# Reshaping a minibinder for the histidine utilization repressor

The target, the histidine utilization repressor: MGYQTACASGLSNRNQFLCRRYAGGKLAQTSGDRDREMSAILKSFDDIDKSAPEPIYQQIKNTIQQRIRNGDWIAGQKLPSENELVEALGVSRMTIHRALRELTHDGLINRVHGLGSFVADAPRHASLIELKDIAIEIELSGKRHRSQVLSLRSEAATTEVSIQMQIAAGNTVYFLNAVHFQDDIPIQLEYRYVNPDLVPDFLIQDFSRFTSTSYLLKQFQPDEMEHIVRAVIPDKQAREALRIDSSEPCLQLSRRTWKNDRVVTYAIMTYPSSRYDLGARYAI

The starting binder, 93 residues long: MLVIELEFEMPDGSELIAEVWLLDDDDDDDDERDFELVIYRREDGEERKLSSYNFKWPSGDREDFERLARRIARIVSGVFGVDIRLKYSEIFV

The site spans a target helix carrying Arg101 and His105, a loop and helix from Glu130 to Leu140, and the region around Lys218. The binder meets it mainly with its strands and one helix. None of these binders was made or assayed; structures and outcomes alike are computed. Each design mutates the best one so far, which we call the reference.

## 1. L2Y/K49R/V76I

Can you tell me whether L2Y/K49R/V76I improves or spoils binding? Neither, by prediction. Binder Tyr2 trades backbone hydrogen bonds to target Arg98 and Glu102 for packing against Glu102. Arg49 preserves the salt bridge to target Glu130, and position 76 still has no lasting contact.

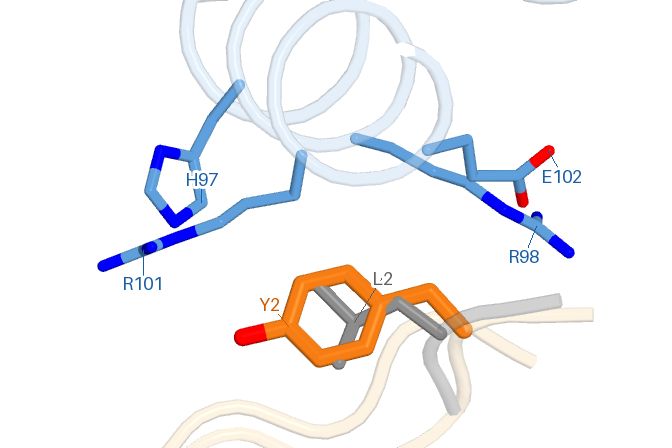
L2Y near target Arg98, Arg101 and Glu102, with the old side chain gray, the new one orange and target residues blue. Dashes in these pictures mark polar contacts in a single prediction; the text goes by what most predictions agree on, which may be fewer bonds.

## 2. V20I/R41K/K49R

Would V20I/R41K/K49R compromise the binder's hold? Unlikely; the modelled hold stays about the same. Lys41, like arginine, hydrogen-bonds to the target backbone at Leu217 and Lys218, and Arg49 still pairs with target Glu130. Ile20 stays off the interface. Either basic side chain seems to serve.

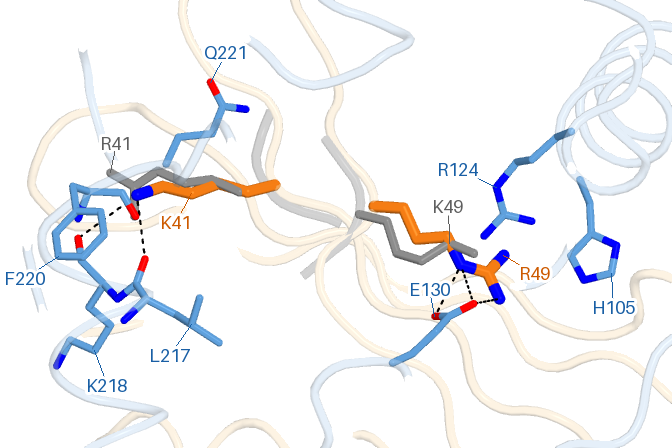
R41K/K49R near target Glu130, Leu217, Lys218 and Gln221.

## 3. E5L/E46I/I75H

True or false: E5L/E46I/I75H outperforms the reference? False; it is predicted to bind far worse. Binder Ile75 lies against target Ile136, Glu139 and Leu140, whereas histidine reaches only Glu139. A polar ring probably suits this hydrophobic patch poorly, though Leu5 also loses a hydrogen bond to target His97. Position 46 remains peripheral.

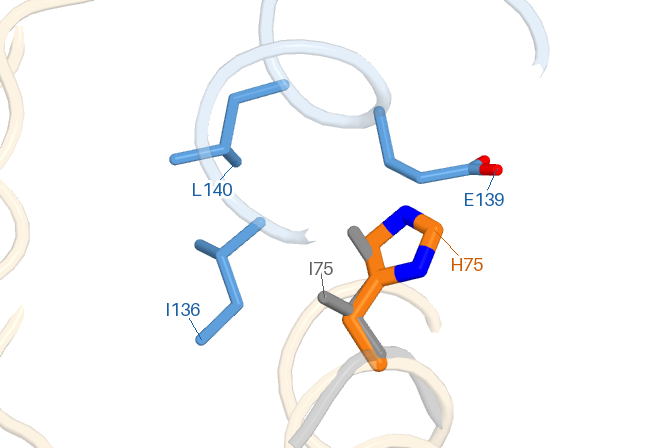
I75H beside target Ile136, Glu139 and Leu140.

## 4. D34W/Y40K/S52D

Would D34W/Y40K/S52D bind better or worse? The prediction is about level. Trp34 replaces a salt bridge to target Arg281 with packing. Lys40 and Asp52 approach like charges, target Arg101 and Glu130 respectively. New bonds may compensate: Asp52 pairs backbones with target Leu131, and binder Glu5 forms a salt bridge with Arg101.

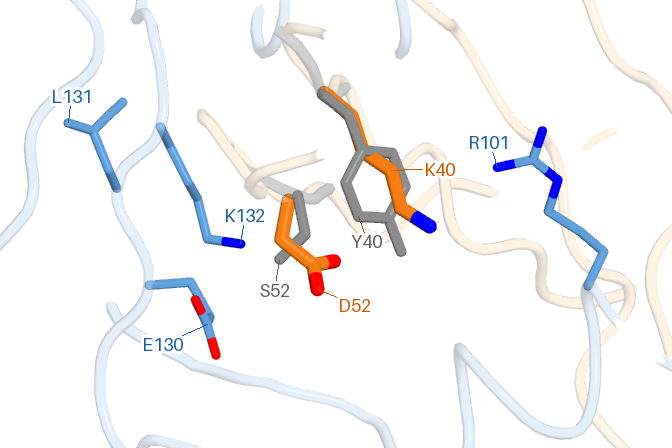
Y40K/S52D near target Arg101, Glu130 and Leu131.

## 5. K49F/Y53R/R71L

Does K49F/Y53R/R71L tend to improve binding or spoil it? It is predicted to spoil it badly. The original residues supply a salt bridge to target Glu130, broad packing around target Ile136 and a hydrogen bond to target Glu139. The variant cannot be placed reliably, so its contacts offer no explanation.

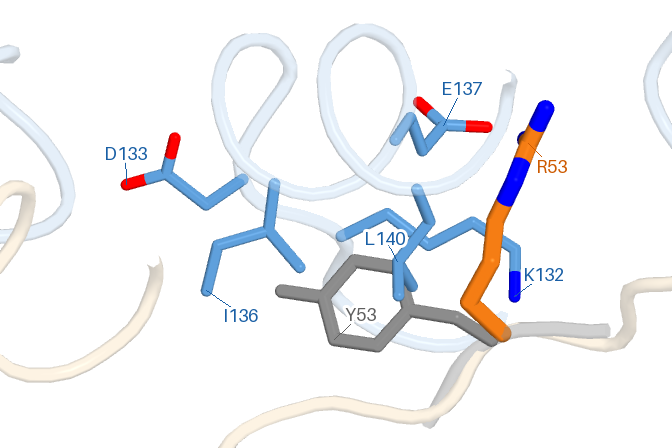
Y53R laid onto the reference pose, near target Asp133, Ile136 and Leu140.

## 6. E36M/L37F/E90A

Is E36M/L37F/E90A likely to loosen the grip? Yes, the computed grip weakens. Met36 exchanges a hydrogen bond to target His105 for packing on target Pro123 and His125, and Ala90 lets go of target Met94. Phe37 adds contact with target Ile136, but the binder shifts, and the extra packing apparently fails to cover the losses.

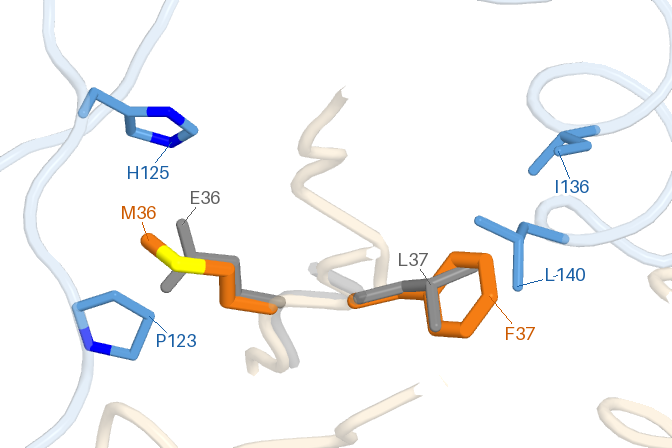
E36M/L37F near target Pro123, His125, Ile136 and Leu140, with the old binder laid onto the new pose.

## 7. E43D/E47K/Y53L

True or false: E43D/E47K/Y53L beats the reference? False; predicted binding falls sharply. Reversing the charge at 47 removes a salt bridge to target Arg101. Leu53 retains most of the tyrosine's packing but loses target Asp133, hydrogen bond included. Asp43 remains marginal, and the binder moves. Either loss could matter.

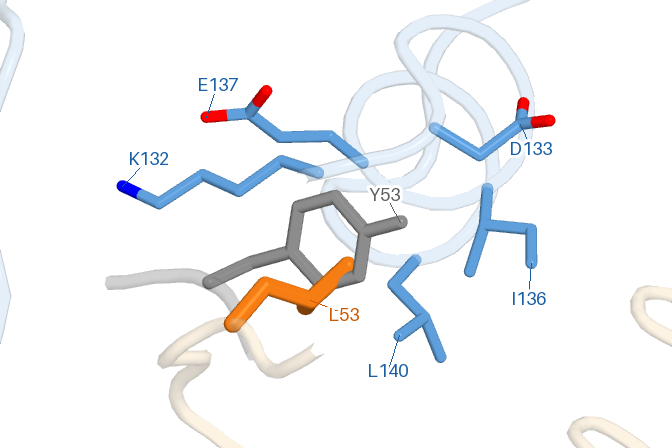
Y53L among target Lys132, Asp133, Ile136 and Leu140.

## 8. D34Q/R71Y/F92K

Better or worse with D34Q/R71Y/F92K? Neither; expect similar binding. Tyr71 takes over the arginine's hydrogen bond to the backbone of target Glu139. Gln34 gives up the salt bridge to target Arg281, and Lys92 the packing against target Met94 and Arg98, suggesting that those contacts are dispensable.

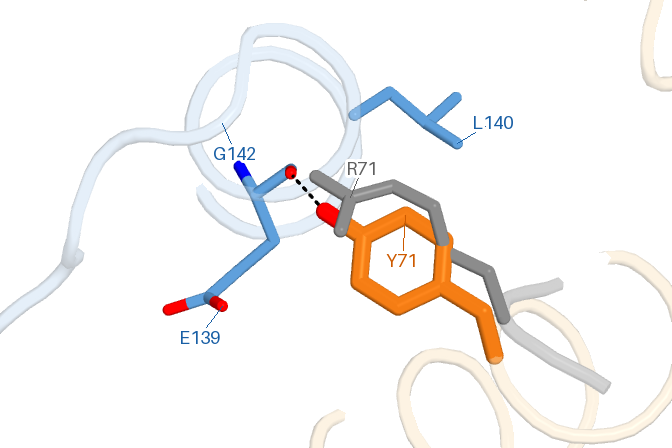
R71Y beside target Glu139, Leu140 and Gly142.

## 9. L2I/E43I/R48Y

Would you say L2I/E43I/R48Y helps or harms binding? In the model it does neither. Ile2 keeps the hydrogen bonds to target Arg98 and Glu102, which come from its backbone. Ile43 and Tyr48 both rest against target Gln221, perhaps offsetting the arginine's lost bond to target Pro222.

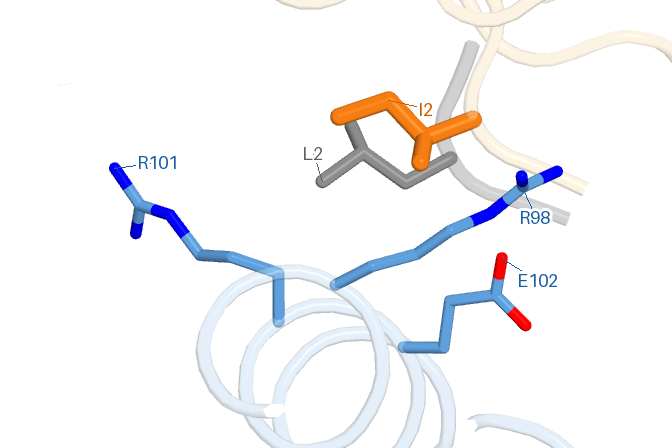
L2I near target Arg98, Arg101 and Glu102.

## 10. L2A/Y40W/E43T

Would L2A/Y40W/E43T weaken the hold? Probably not; the predicted hold is much the same. Little Ala2 loses touch with the target, while the broad ring of Trp40 settles against target Arg101 and Glu102, possibly standing in for it. Thr43 only grazes target Gln221.

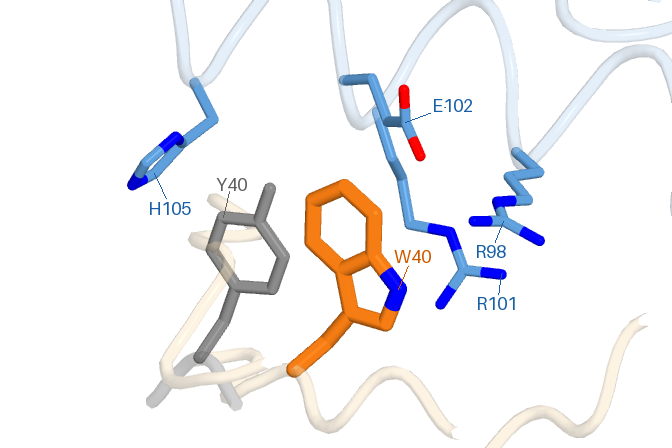
Y40W near target Arg101, Glu102 and His105.

## 11. L2Y/R48Y/V82D

True or false: L2Y/R48Y/V82D outdoes the reference? True; it is predicted to bind better and becomes our new reference. Where binder Val82 has no lasting contact, Asp82 forms a salt bridge with target Arg209. Tyr2 and Tyr48 keep packing against target Arg101 and Gln221 respectively but shed hydrogen bonds. Both tyrosines appear in earlier ties, which points toward Asp82, although no design isolates it.

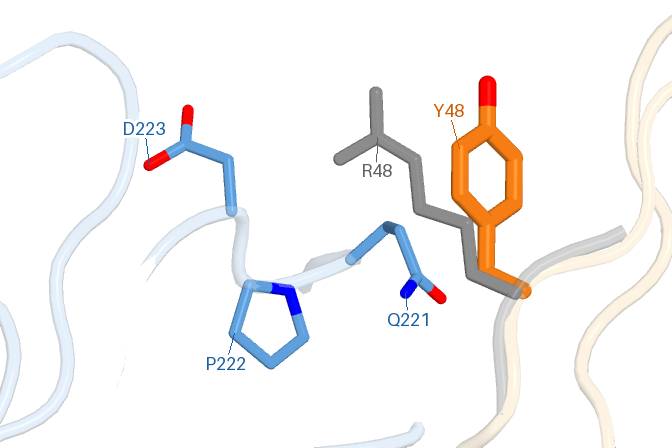
R48Y beside target Gln221, Pro222 and Asp223.

## 12. D12N/E36M/S51D

Does D12N/E36M/S51D bind better or worse than this reference? Far worse, the prediction says. Met36 again forfeits the hydrogen bond to target His105, and again the binder shifts. Asp51 gains a bond to the backbone of target Lys132, but its charge may be costly against hydrophobic target Leu131. Position 12 stays at the fringe.

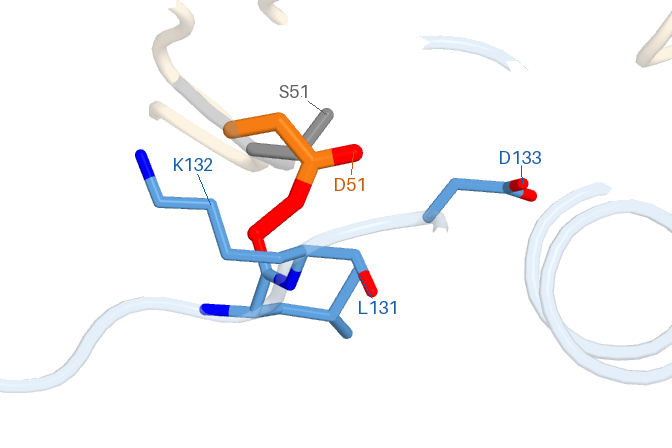
S51D beside target Leu131, Lys132 and Asp133.

## 13. E5H/Y53V/N54E

Can anyone say whether E5H/Y53V/N54E improves or spoils binding? It spoils predicted binding severely. Val53, short and without a hydroxyl, loses target Asp133. His5 swaps a salt bridge with target Arg101 for packing against target Met94, and Glu54 drops a hydrogen bond to the backbone of target Arg281. All three may contribute.

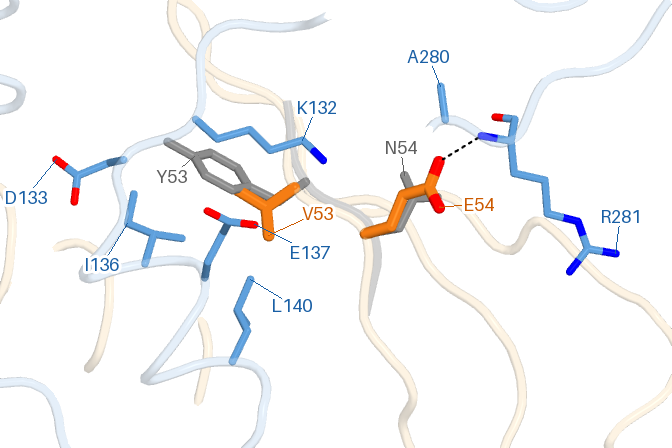
Y53V/N54E near target Asp133, Ile136, Leu140 and Arg281.

## 14. E47K/L50E/Y53F

Might E47K/L50E/Y53F compromise the hold? Yes, greatly, in the model. Phe53 keeps the ring yet loses target Asp133, suggesting that the hydroxyl secures that contact. Blame may be shared, since Lys47 abandons the salt bridge to target Arg101 and Glu50 trades hydrophobic contact with target Leu217 for a hydrogen bond to target Gln221.

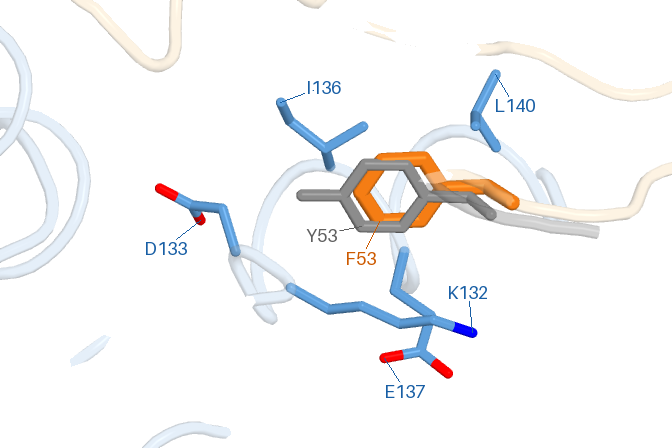
Y53F among target Lys132, Asp133, Ile136 and Leu140.

## 15. R41V/E47P/F55Y

True or false: R41V/E47P/F55Y surpasses the reference? False; expect much weaker binding. Val41 cannot supply the arginine's hydrogen bonds to target Leu217 and Lys218. Pro47 loses the salt bridge to target Arg101 and, lacking an amide hydrogen, may disturb its strand. Tyr55 still rests on target Leu140.

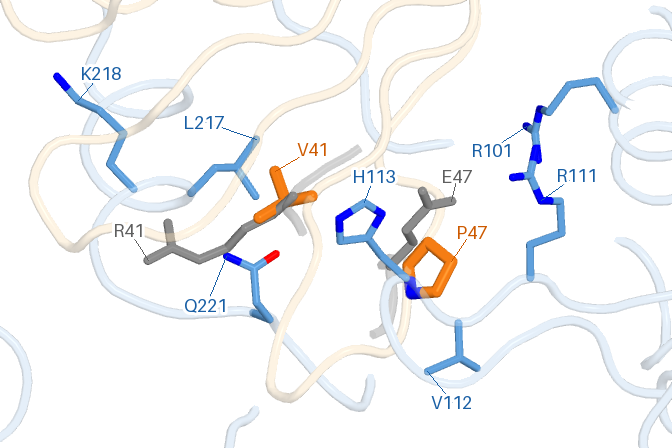
R41V/E47P near target Arg101, Leu217, Lys218 and Gln221.

## 16. D12S/W21Y/G78K

Would D12S/W21Y/G78K bind better or worse? Better, by prediction, so it becomes the reference. Binder Gly78 hardly meets the target, but Lys78 reaches a salt bridge with target Glu139 and a hydrogen bond to the backbone of target His145, despite target Arg144 nearby. Tyr21 keeps only target His105 among the tryptophan's partners, and Ser12 makes no lasting contact. The lysine is a plausible cause, though never tried alone.

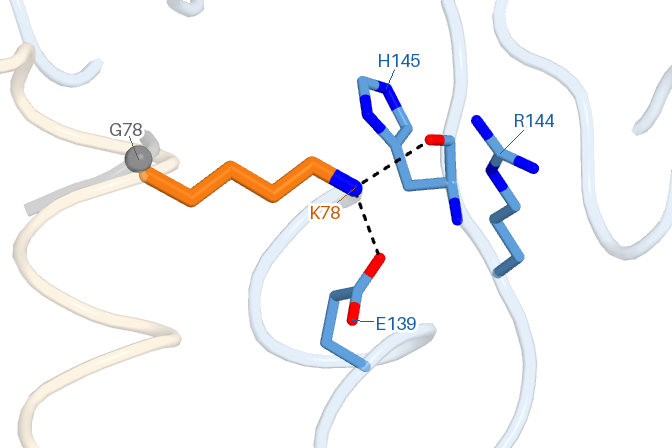
G78K beside target Glu139, Arg144 and His145.

## What does this target want?

The best design overall carries L2Y/D12S/W21Y/R48Y/G78K/V82D. It has a confidently modelled interface and is predicted to bind far better than the start.

Its sequence: MYVIELEFEMPSGSELIAEVYLLDDDDDDDDERDFELVIYRREDGEEYKLSSYNFKWPSGDREDFERLARRIARIVSKVFGDDIRLKYSEIFV

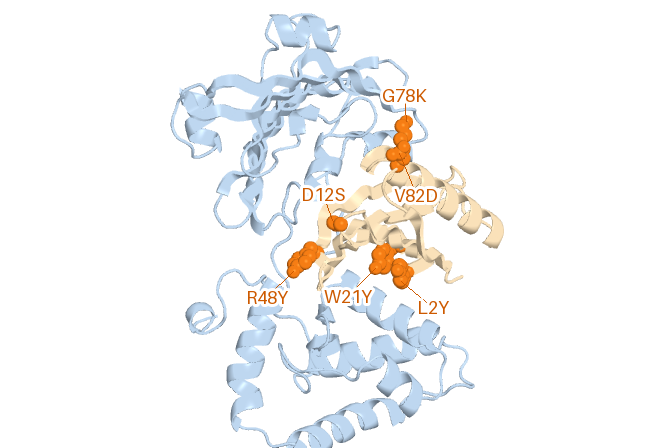
The final complex, with the target pale blue, the binder pale orange and the mutated side chains as orange spheres.

The predictions favor hydrophobic cover for target Ile136 and Leu140, including binder Ile75 and Tyr53, which also bonds to the backbone of target Asp133. Around that patch they favor complementary polar groups: binder Glu47 for target Arg101, Glu36 for target His105, and a long basic side chain at 41 for the target backbone at Leu217 and Lys218. Predicted gains accompany new salt bridges, from Lys78 to target Glu139 and from Asp82 to target Arg209. Binder positions 2, 34 and 92 appear tolerant.

Because mutations come in groups, these assignments remain inferences. Still, the predictions argue against replacing binder Tyr53, putting polar side chains at 50 or 75, or removing the polar contacts at 36, 41 and 47.